# Reading the Face of Cmr5: Questions on a Designed Binder

One phenylalanine gives this site its character: it sits on a helix of the target, near a valine and a proline, and offers a flat, greasy ring to any partner. The target is Cmr5 from Myxococcus, a small protein of the type III-B CRISPR system, and the binder is a 71-residue miniprotein.

Target sequence: MKPQQKLTRDQSRAAFAYRCVDNVSKELQDDYRIRVNSLGSAVLRDGLAAALVFLHRDSTDKAAKLLLDQLSDSKELGLGSGGKVSLIPDVFVLEPSEYMRVTREVLALAVWLRRAVSATFVLEKKKGNADVANAP

Starting binder sequence: SSLSREARRAKIEELWEKLKKPFKKFLKKVDKIKAKGEDDGKIKSKYDKAASELFSENGALFQELNRLILA

This is the structural model for those sequences.
Amino acid sequence: MKPQQKLTRDQSRAAFAYRCVDNVSKELQDDYRIRVNSLGSAVLRDGLAAALVFLHRDSTDKAAKLLLDQLSDSKELGLGSGGKVSLIPDVFVLEPSEYMRVTREVLALAVWLRRAVSATFVLEKKKGNADVANAP
Amino acid sequence: SSLSREARRAKIEELWEKLKKPFKKFLKKVDKIKAKGEDDGKIKSKYDKAASELFSENGALFQELNRLILA
């Protein structure tokens, strides 16, 4: 572990990710995990716009909609300013330099979201054995 | 593609401009699909078709744009 002068951004991402994951209802956890795990790889493979469009593709996908709404709330992304503006239209009108920055920021958030999901859902998903880590 | 920083930036801007019109077309299709009030299965099918069209018709642009951004 190395003390870093820039840990504030990463700490903000972590705090944001854990708040997002804490808000996921139990019935959505499996689907949300799939969407979170897919987000980073989709951005790396196909790019930010494609990743977000495919995430939005099914209007009945409550987990995808929740994840998109949560990304819209990220101050670091700077999208959806003024509240409930959809993240996807904002991406399509970004200046190229902002599109680059948002791409990198979504990748960074995806890492923390995956970590938060793994830490949180694993404990709740391990029926009957979820309390083993809490023995001490 | 692995050019100077300036050439990379200029190429990113060029690719982005080429994608603005496809983006706008896609968003209009999404608005129409949602406005029809059809059942969930039909909405999903039409959305999937529209998304596939966007990315298959512009796949090379999206792939190159992303490669340059992440370089």
């Amino acid at each position: 572990m190395k003390p870093q002068q820039k840990l504030t951004r990463d700490q903000s991402r972590a705090a944001f990710a854990y708040r997002c994951v804490d808000n996921v209802s139990k019935e959505l956890q499996d689907d949300y995990r799939i969407r979170v795990n897919s987000l980073g790889s989709a951005v790396l493979r196909d790019g930010l716009a494609a990743a977000l469009v495919f995430l939005h593709r099914d209007s009945t996908d409550k987990a995808a909609k929740l994840l998109l709404d949560q990304l819209s709330d990220s101050k670091e992304l700077g999208l959806g300013s003024g509240g409930k503006v959809s993240l996807i239209p904002d991406v399509f009108v970004l200046e190229p330099s902002e599109y680059m920055r948002v791409t990198r920021e979504v990748l960074a958030l995806a890492v923390w979201l995956r970590r938060a999901v793994s830490a949180t859902f694993v404990l709740e998903k391990k029926k009957g054995n979820a309390d083993v880590a809490n023995a001490p | 593609s692995s050019l100077s920083r300036e050439a990379r930036r200029a190429k990113i801007e060029e690719l982005w401009e080429k994608l603005k019109k496809p983006f706008k077309k896609f968003l209009k299709k999404v608005d129409k699909i949602k406005a029809k009030g059809e059942d969930d299965g039909k909405i999903k099918s039409k959305y999937d078709k529209a998304a596939s069209e966007l990315f298959s018709e512009n796949g090379a642009l999206f792939q190159e744009l992303n490669r340059l951004i992440l370089a």

That phenylalanine is the target's F92. In the starting design, binder residues W16 and F23 both pack against it. Farther along, binder Y47 rests on the target's H56, F55 covers A49 to F54, and I69 meets Y99, M100 and T103.

Structures and binding outcomes here are all predictions, not measurements, and whether any design really binds is unknown. Each trial alters the running best, and its swaps are kept only if the predicted binding improves.

## The loop beside H56 and the patch around F92

Q: What is the net effect on binding when the starting design is altered to give the D40P + Y47E + F62A variant?

A: A large net gain in predicted binding, so all three swaps carry forward. Binder Y47 packed on the target's H56; E47 instead packs on R57 and hydrogen-bonds to S59, side chain and backbone. Its charge probably suits R57, although the target's D58 is an unfavorable neighbor. Positions 40 and 62 make only slight contacts, and the trial cannot divide the credit.

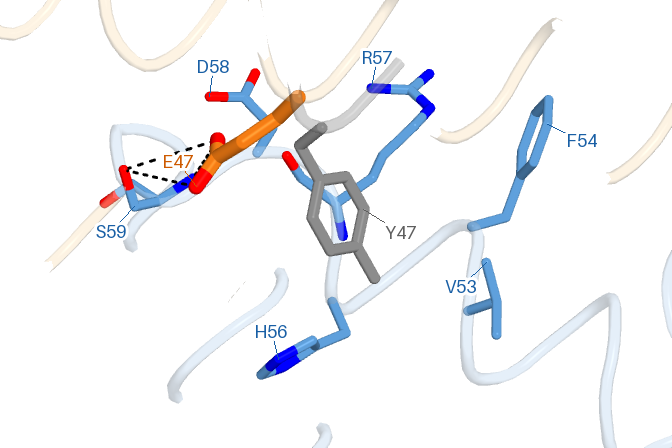
Close-up of Y47E near target residues H56, R57, D58 and S59, with the old side chain gray, the new one orange and the target blue. Throughout, dashed lines are the polar contacts of just the one model drawn; the discussion ignores those that don't recur across predictions.

Q: If you have time, could you check for me whether F23L + L27M + V30E gives the target a stronger partner than the running best?

A: No, a much weaker one is predicted. Binder F23 had packed on the target's A49, A50, V53 and F92, and L27 on I88 and F92, while V30 only grazed H56. The model cannot place the variant reliably, so there are no new contacts to read. Leucine's smaller size may leave the patch less well filled, but the three swaps are not separated.

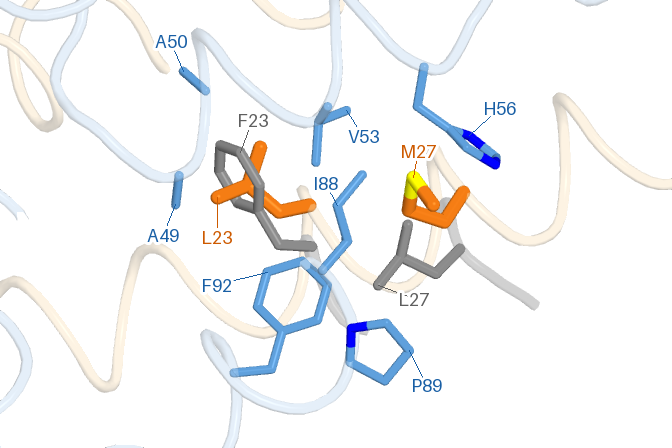
Close-up of F23L and L27M near target residues A49, A50, V53, I88 and F92.

Q: Predict the consequence of W16T + F23K + L27F for target engagement.

A: Probably much weaker engagement. Binder W16 had packed on the target's V91, F92, P96 and Y99 and hydrogen-bonded to the backbone of L94; F23 and L27 covered the neighboring greasy surface. No trustworthy docked position survives. Small T16 and charged K23 look poorly matched to this patch, though the blame is shared with L27F.

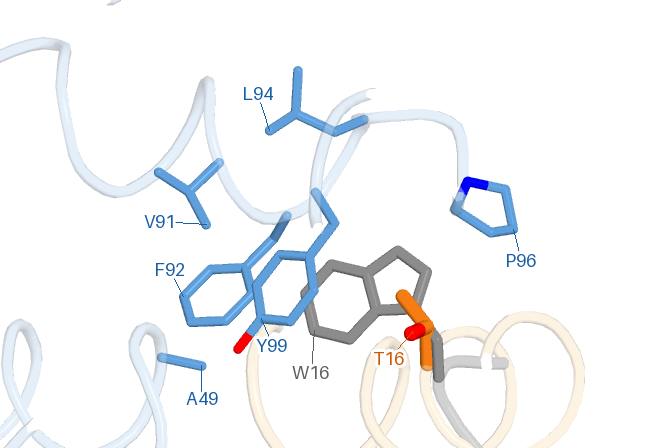
Close-up of W16T, laid onto the earlier design's pose, near target residues F92, L94, P96 and Y99.

Q: Does I12R + K24R + E47K impair binding of this binder to the target?

A: Yes, predicted binding is badly impaired. Binder I12 had packed on the target's M100, K24 on F92, and E47 on R57 with hydrogen bonds to S59. The variant's pose is too uncertain to interpret. K47 would bring positive charge toward R57, a plausible handicap, but I12R also places a charge where a greasy side chain sat.

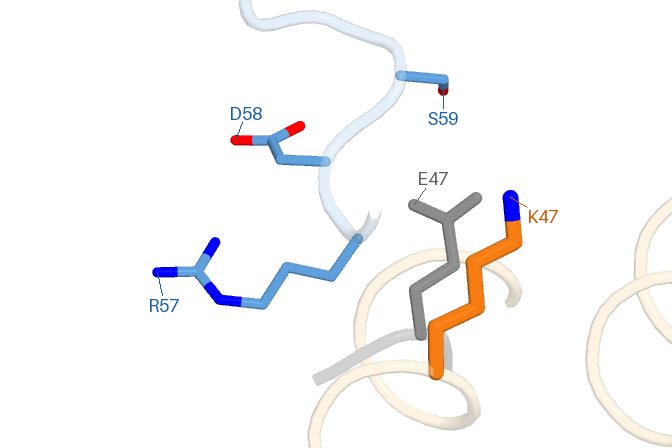
Close-up of E47K near target residues R57, D58 and S59.

Q: What is the net effect on binding when the running best is altered to give the K24A + A62I + I69A variant?

A: A large net loss in predicted binding. Binder I69 had packed on the target's Y99, M100 and T103, and K24 on F92; A62 merely brushed D46. The model loses confidence in where the binder sits. Alanine is probably too small to replace I69's contacts, but this trial does not isolate that swap.

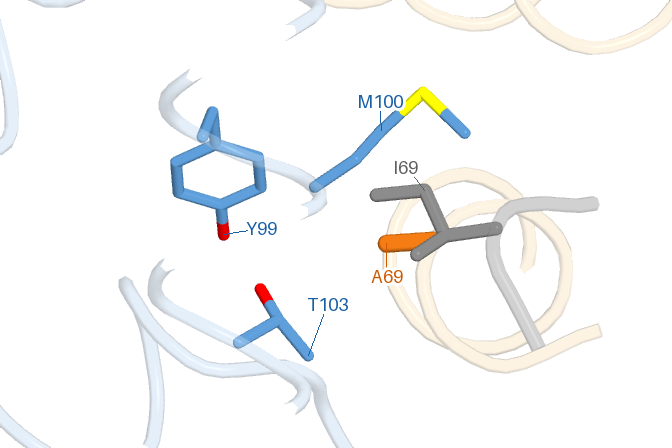
Close-up of I69A, laid onto the earlier design's pose, near target residues Y99, M100 and T103.

Q: If you have time, could you check for me whether F23Y + V30S + D48H gives the target a stronger partner than the running best?

A: No, the prediction is a much weaker one, though this time the pose holds. Binder Y23 keeps the target's A49 and F92 but loses A50 and V53. S30 has no steady contact, and H48 packs on R57 where D48 had formed a salt bridge. Elsewhere, W16 loses V91 and K24 loses F92. Tyrosine's added polarity may suit this greasy patch poorly, but any of the swaps could contribute.

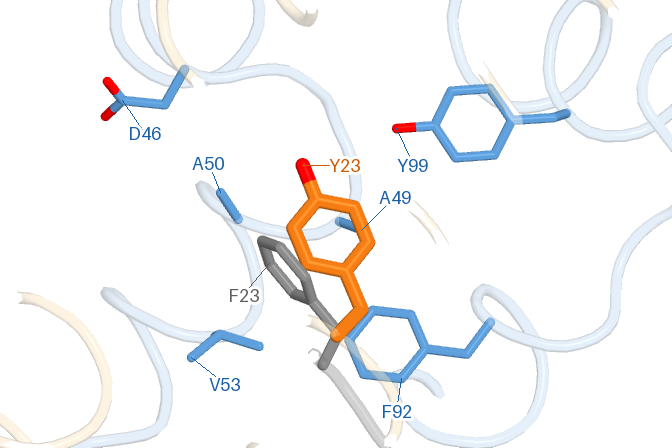
Close-up of F23Y near target residues A49, A50, V53 and F92.

## The M100 side and the surface beyond it

Q: Predict the consequence of R9F for target engagement.

A: Probably weaker engagement, by a plain margin. Binder R9 packed on the target's M100, and F9 still does. The one listed loss is elsewhere, where binder L54 no longer packs on V53. These contacts do not explain the result well.

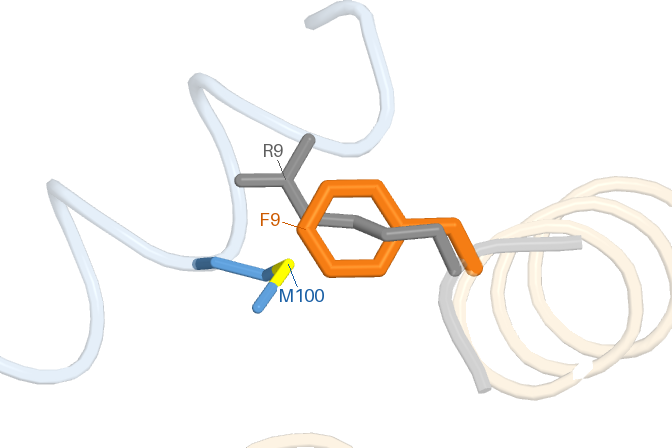
Close-up of R9F near target residue M100.

Q: Does E17A impair binding of this binder to the target?

A: Yes, binding is predicted to be badly impaired, even though neither E17 nor A17 steadily touches the target. Elsewhere, binder A51 loses R57 and L54 loses V53, while K34 gains a hydrogen bond to the backbone of H56. The contacts give no clear reason for so large a loss.

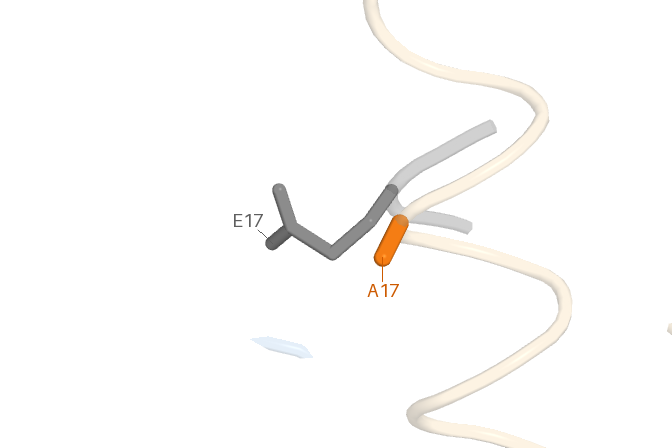
Close-up of E17A, with no target residue close enough to be drawn.

## The A50 to F54 stretch, and M100 again

Q: What is the net effect on binding when the running best is altered to give the K20Y + K44R + F55Y variant?

A: A large net loss in predicted binding. Binder F55 had packed on the target's A50, V53 and F54, K44 on D58, and K20 lay lightly against F92 and L94. The variant has no dependable pose. Y55 would add a polar group beside greasy neighbors, a possible cost, but the three swaps cannot be told apart.

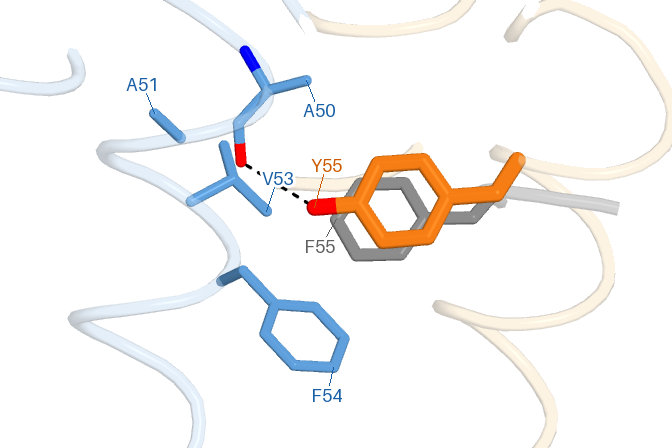
Close-up of F55Y near target residues A50, V53 and F54.

Q: If you have time, could you check for me whether F55E gives the target a stronger partner than the running best?

A: No, a plainly weaker one by prediction. Binder E55 still packs on the target's F54 but loses A50 and V53, and it sits near D46, which has the same charge. That repulsion, and a charge on greasy ground, likely count against it. Because this swap stands alone, the loss belongs to position 55.

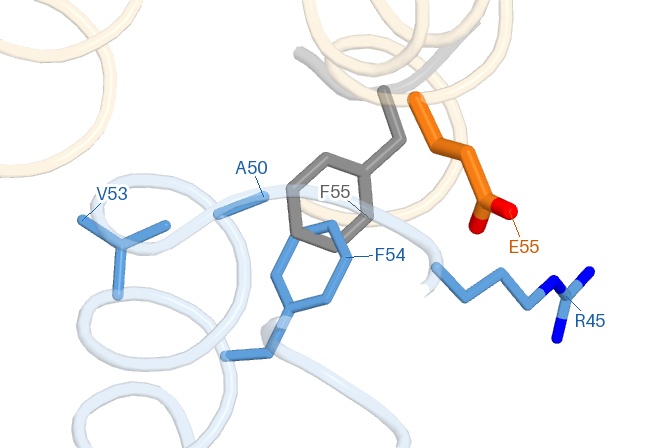
Close-up of F55E near target residues R45, A50, V53 and F54.

Q: Predict the consequence of I12F for target engagement.

A: Probably much weaker engagement. Binder I12 packed on the target's M100; with F12, the model finds no pose it trusts. Phenylalanine is greasy too, so its larger size may be the problem. The swap is alone, but without a pose that remains a guess.

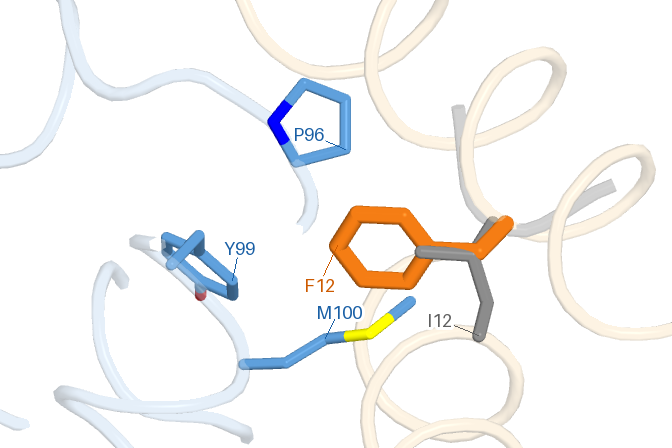
Close-up of I12F near target residues P96, Y99 and M100.

## Around H56 and V53

Q: Does F26Y impair binding of this binder to the target?

A: No, it improves predicted binding by a large margin, and Y26 joins the running best. Binder F26 packed on the target's V53. Y26 keeps that contact, also packs on H56 and hydrogen-bonds to it. The added hydroxyl, which lets the ring pair with a polar neighbor, is the likely reason. The gain comes even though W16 loses V91 and D48 loses its salt bridge with R57.

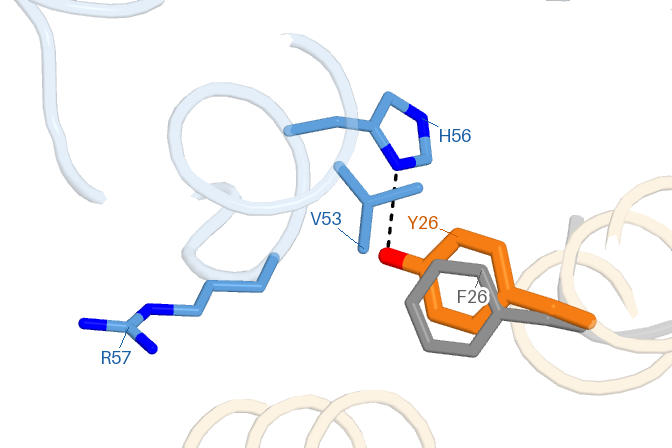
Close-up of F26Y near target residues V53, H56 and R57.

Q: What is the net effect on binding when the running best is altered to give the K24L + Y26F + D48E variant?

A: A large net loss in predicted binding. Binder F26 keeps the target's V53 but gives up H56 and its hydrogen bond, which fits the previous trial in reverse. L24 still packs on F92, while E48 comes near like-charged D58. Y26F probably contributes, but its share is unknown.

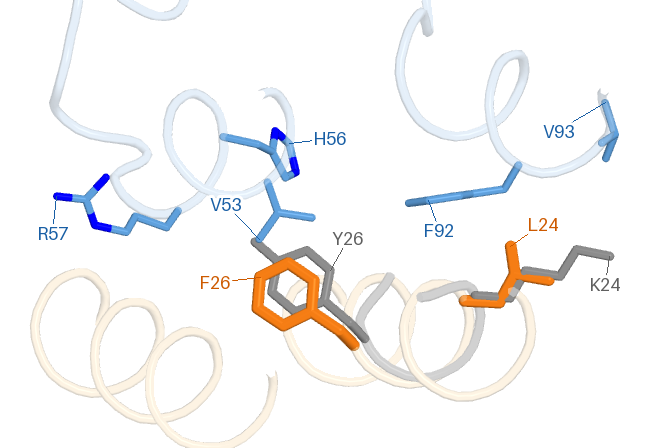
Close-up of Y26F and K24L near target residues V53, H56, F92 and V93.

Q: If you have time, could you check for me whether K20V + L27M + E47Y gives the target a stronger partner than the running best?

A: No, a much weaker one is expected. Binder K20 had packed on the target's V93 and hydrogen-bonded to the backbone of L94; V20 only skims F92. Y47 packs on H56, R57 and S59 but loses both hydrogen bonds to S59. M27 keeps all of L27's contacts. The lost polar contacts are a reasonable suspect, shared between two positions.

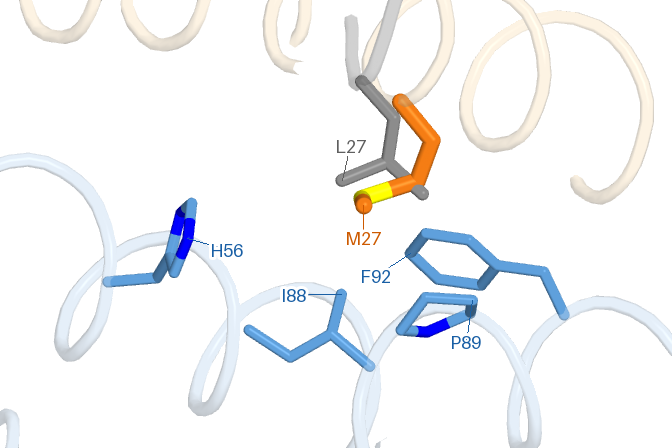
Close-up of L27M near target residues H56, I88, P89 and F92.

## The R104 end and the length of helix 2

Q: Predict the consequence of K44I + I69F + L70Q for target engagement.

A: Probably much weaker engagement. Binder K44 had a salt bridge with the target's D58, I69 packed on Y99 and M100, and L70 on L44 and L107. The binder's placement becomes unreliable. I44 cannot pair with D58's charge, which may matter, but the other two swaps may matter as well.

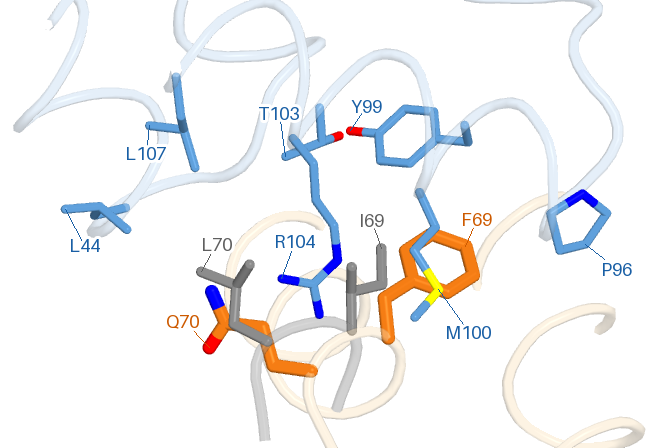
Close-up of I69F and L70Q near target residues L44, Y99, M100, R104 and L107.

Q: Does F23E impair binding of this binder to the target?

A: Yes, predicted binding is badly impaired, and here position 23 is changed alone. Binder F23 packed on the target's A49, A50, V53 and F92; with E23, the pose can no longer be trusted. A negative charge is likely a poor fit for such a greasy surface.

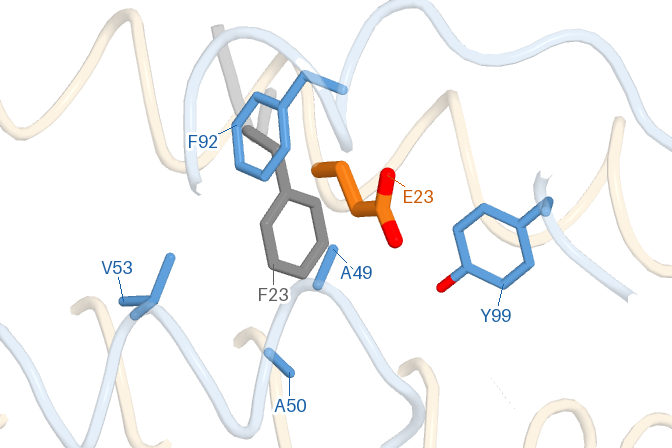
Close-up of F23E near target residues A49, A50, V53 and F92.

Q: What is the net effect on binding when the running best is altered to give the E47K + F55N + I69W variant?

A: A large net loss in predicted binding. The swaps replace binder E47, which held the target's R57 and S59; F55, which covered A50, V53 and F54; and I69, which packed on Y99 and M100. No firm pose remains to compare. Polar N55 seems ill suited to its greasy neighbors, but the trial cannot single it out.

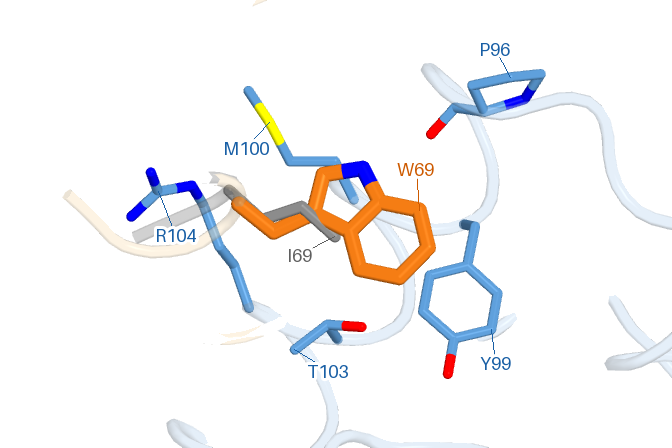
Close-up of I69W near target residues Y99, M100, T103 and R104.

Q: If you have time, could you check for me whether E47Q + F55L + I69V gives the target a stronger partner than the running best?

A: Yes, a plainly stronger partner is predicted, and all three swaps are kept. Binder Q47 trades E47's contacts with R57 and hydrogen bonds to S59 for hydrogen bonds to the target's H56, side chain and backbone, while still packing on S59. L55 keeps A50, V53 and F54. V69 keeps Y99 and M100 and adds T103. Neutral Q47 also removes the like charge near D58, a possible help, but the credit is shared.

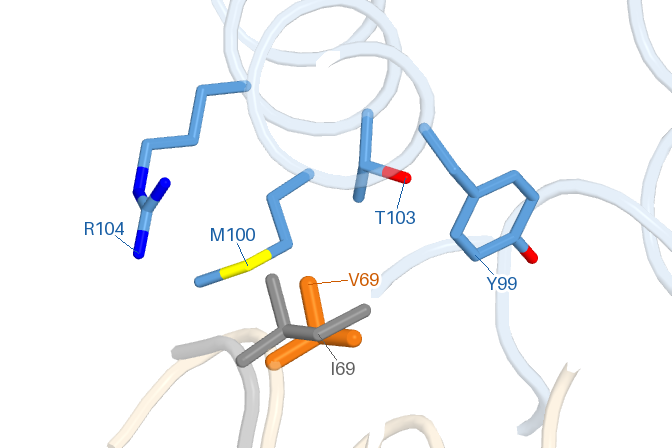
Close-up of I69V near target residues Y99, M100, T103 and R104.

## What this target wants from a binder

The last running best is the overall best. It differs from the start by Y26, P40, Q47, L55, A62 and V69, and its predicted binding is far stronger.

Final binder sequence: SSLSREARRAKIEELWEKLKKPFKKYLKKVDKIKAKGEDPGKIKSKQDKAASELLSENGALAQELNRLVLA

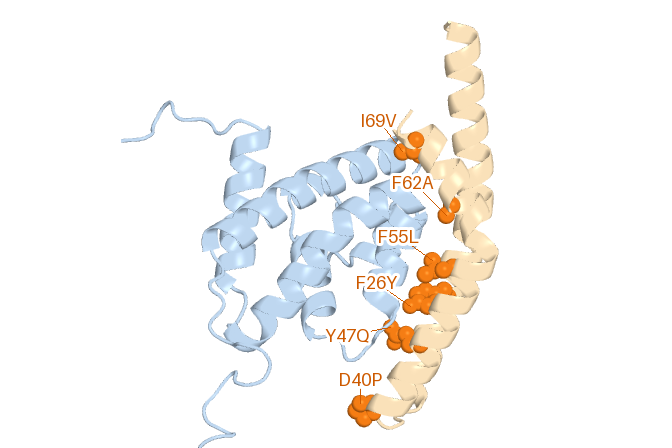
The whole final complex, with the target pale blue, the binder pale orange and the side chains that differ from the start as orange spheres.

The predictions favor a greasy core against the target's F92, A49, A50 and V53. Binder F23 is central: glutamate fails there alone, and leucine, lysine and tyrosine fail in company. W16 and L27 support the same patch, though neither was tested alone. Position 55 favors a greasy side chain, either phenylalanine or leucine, and glutamate there is a clear loss.

Around the target's H56, polar groups earn a place. Tyrosine at binder position 26 has the clearest support, since that swap won alone. Position 47 seems to favor glutamate or glutamine; lysine and tyrosine appear only in losing combinations after the first trial. K44 pairs with D58, but its worth was never isolated.

Toward M100, isoleucine at position 12 is favored over the bulkier phenylalanine. Position 69 appears to suit isoleucine or valine, while alanine, phenylalanine and tryptophan were each part of a losing trial.

The main thing to avoid is a charge on the greasy patch. R9 and E17 are also best left alone: changing either one weakened predicted binding, for reasons the contacts do not show.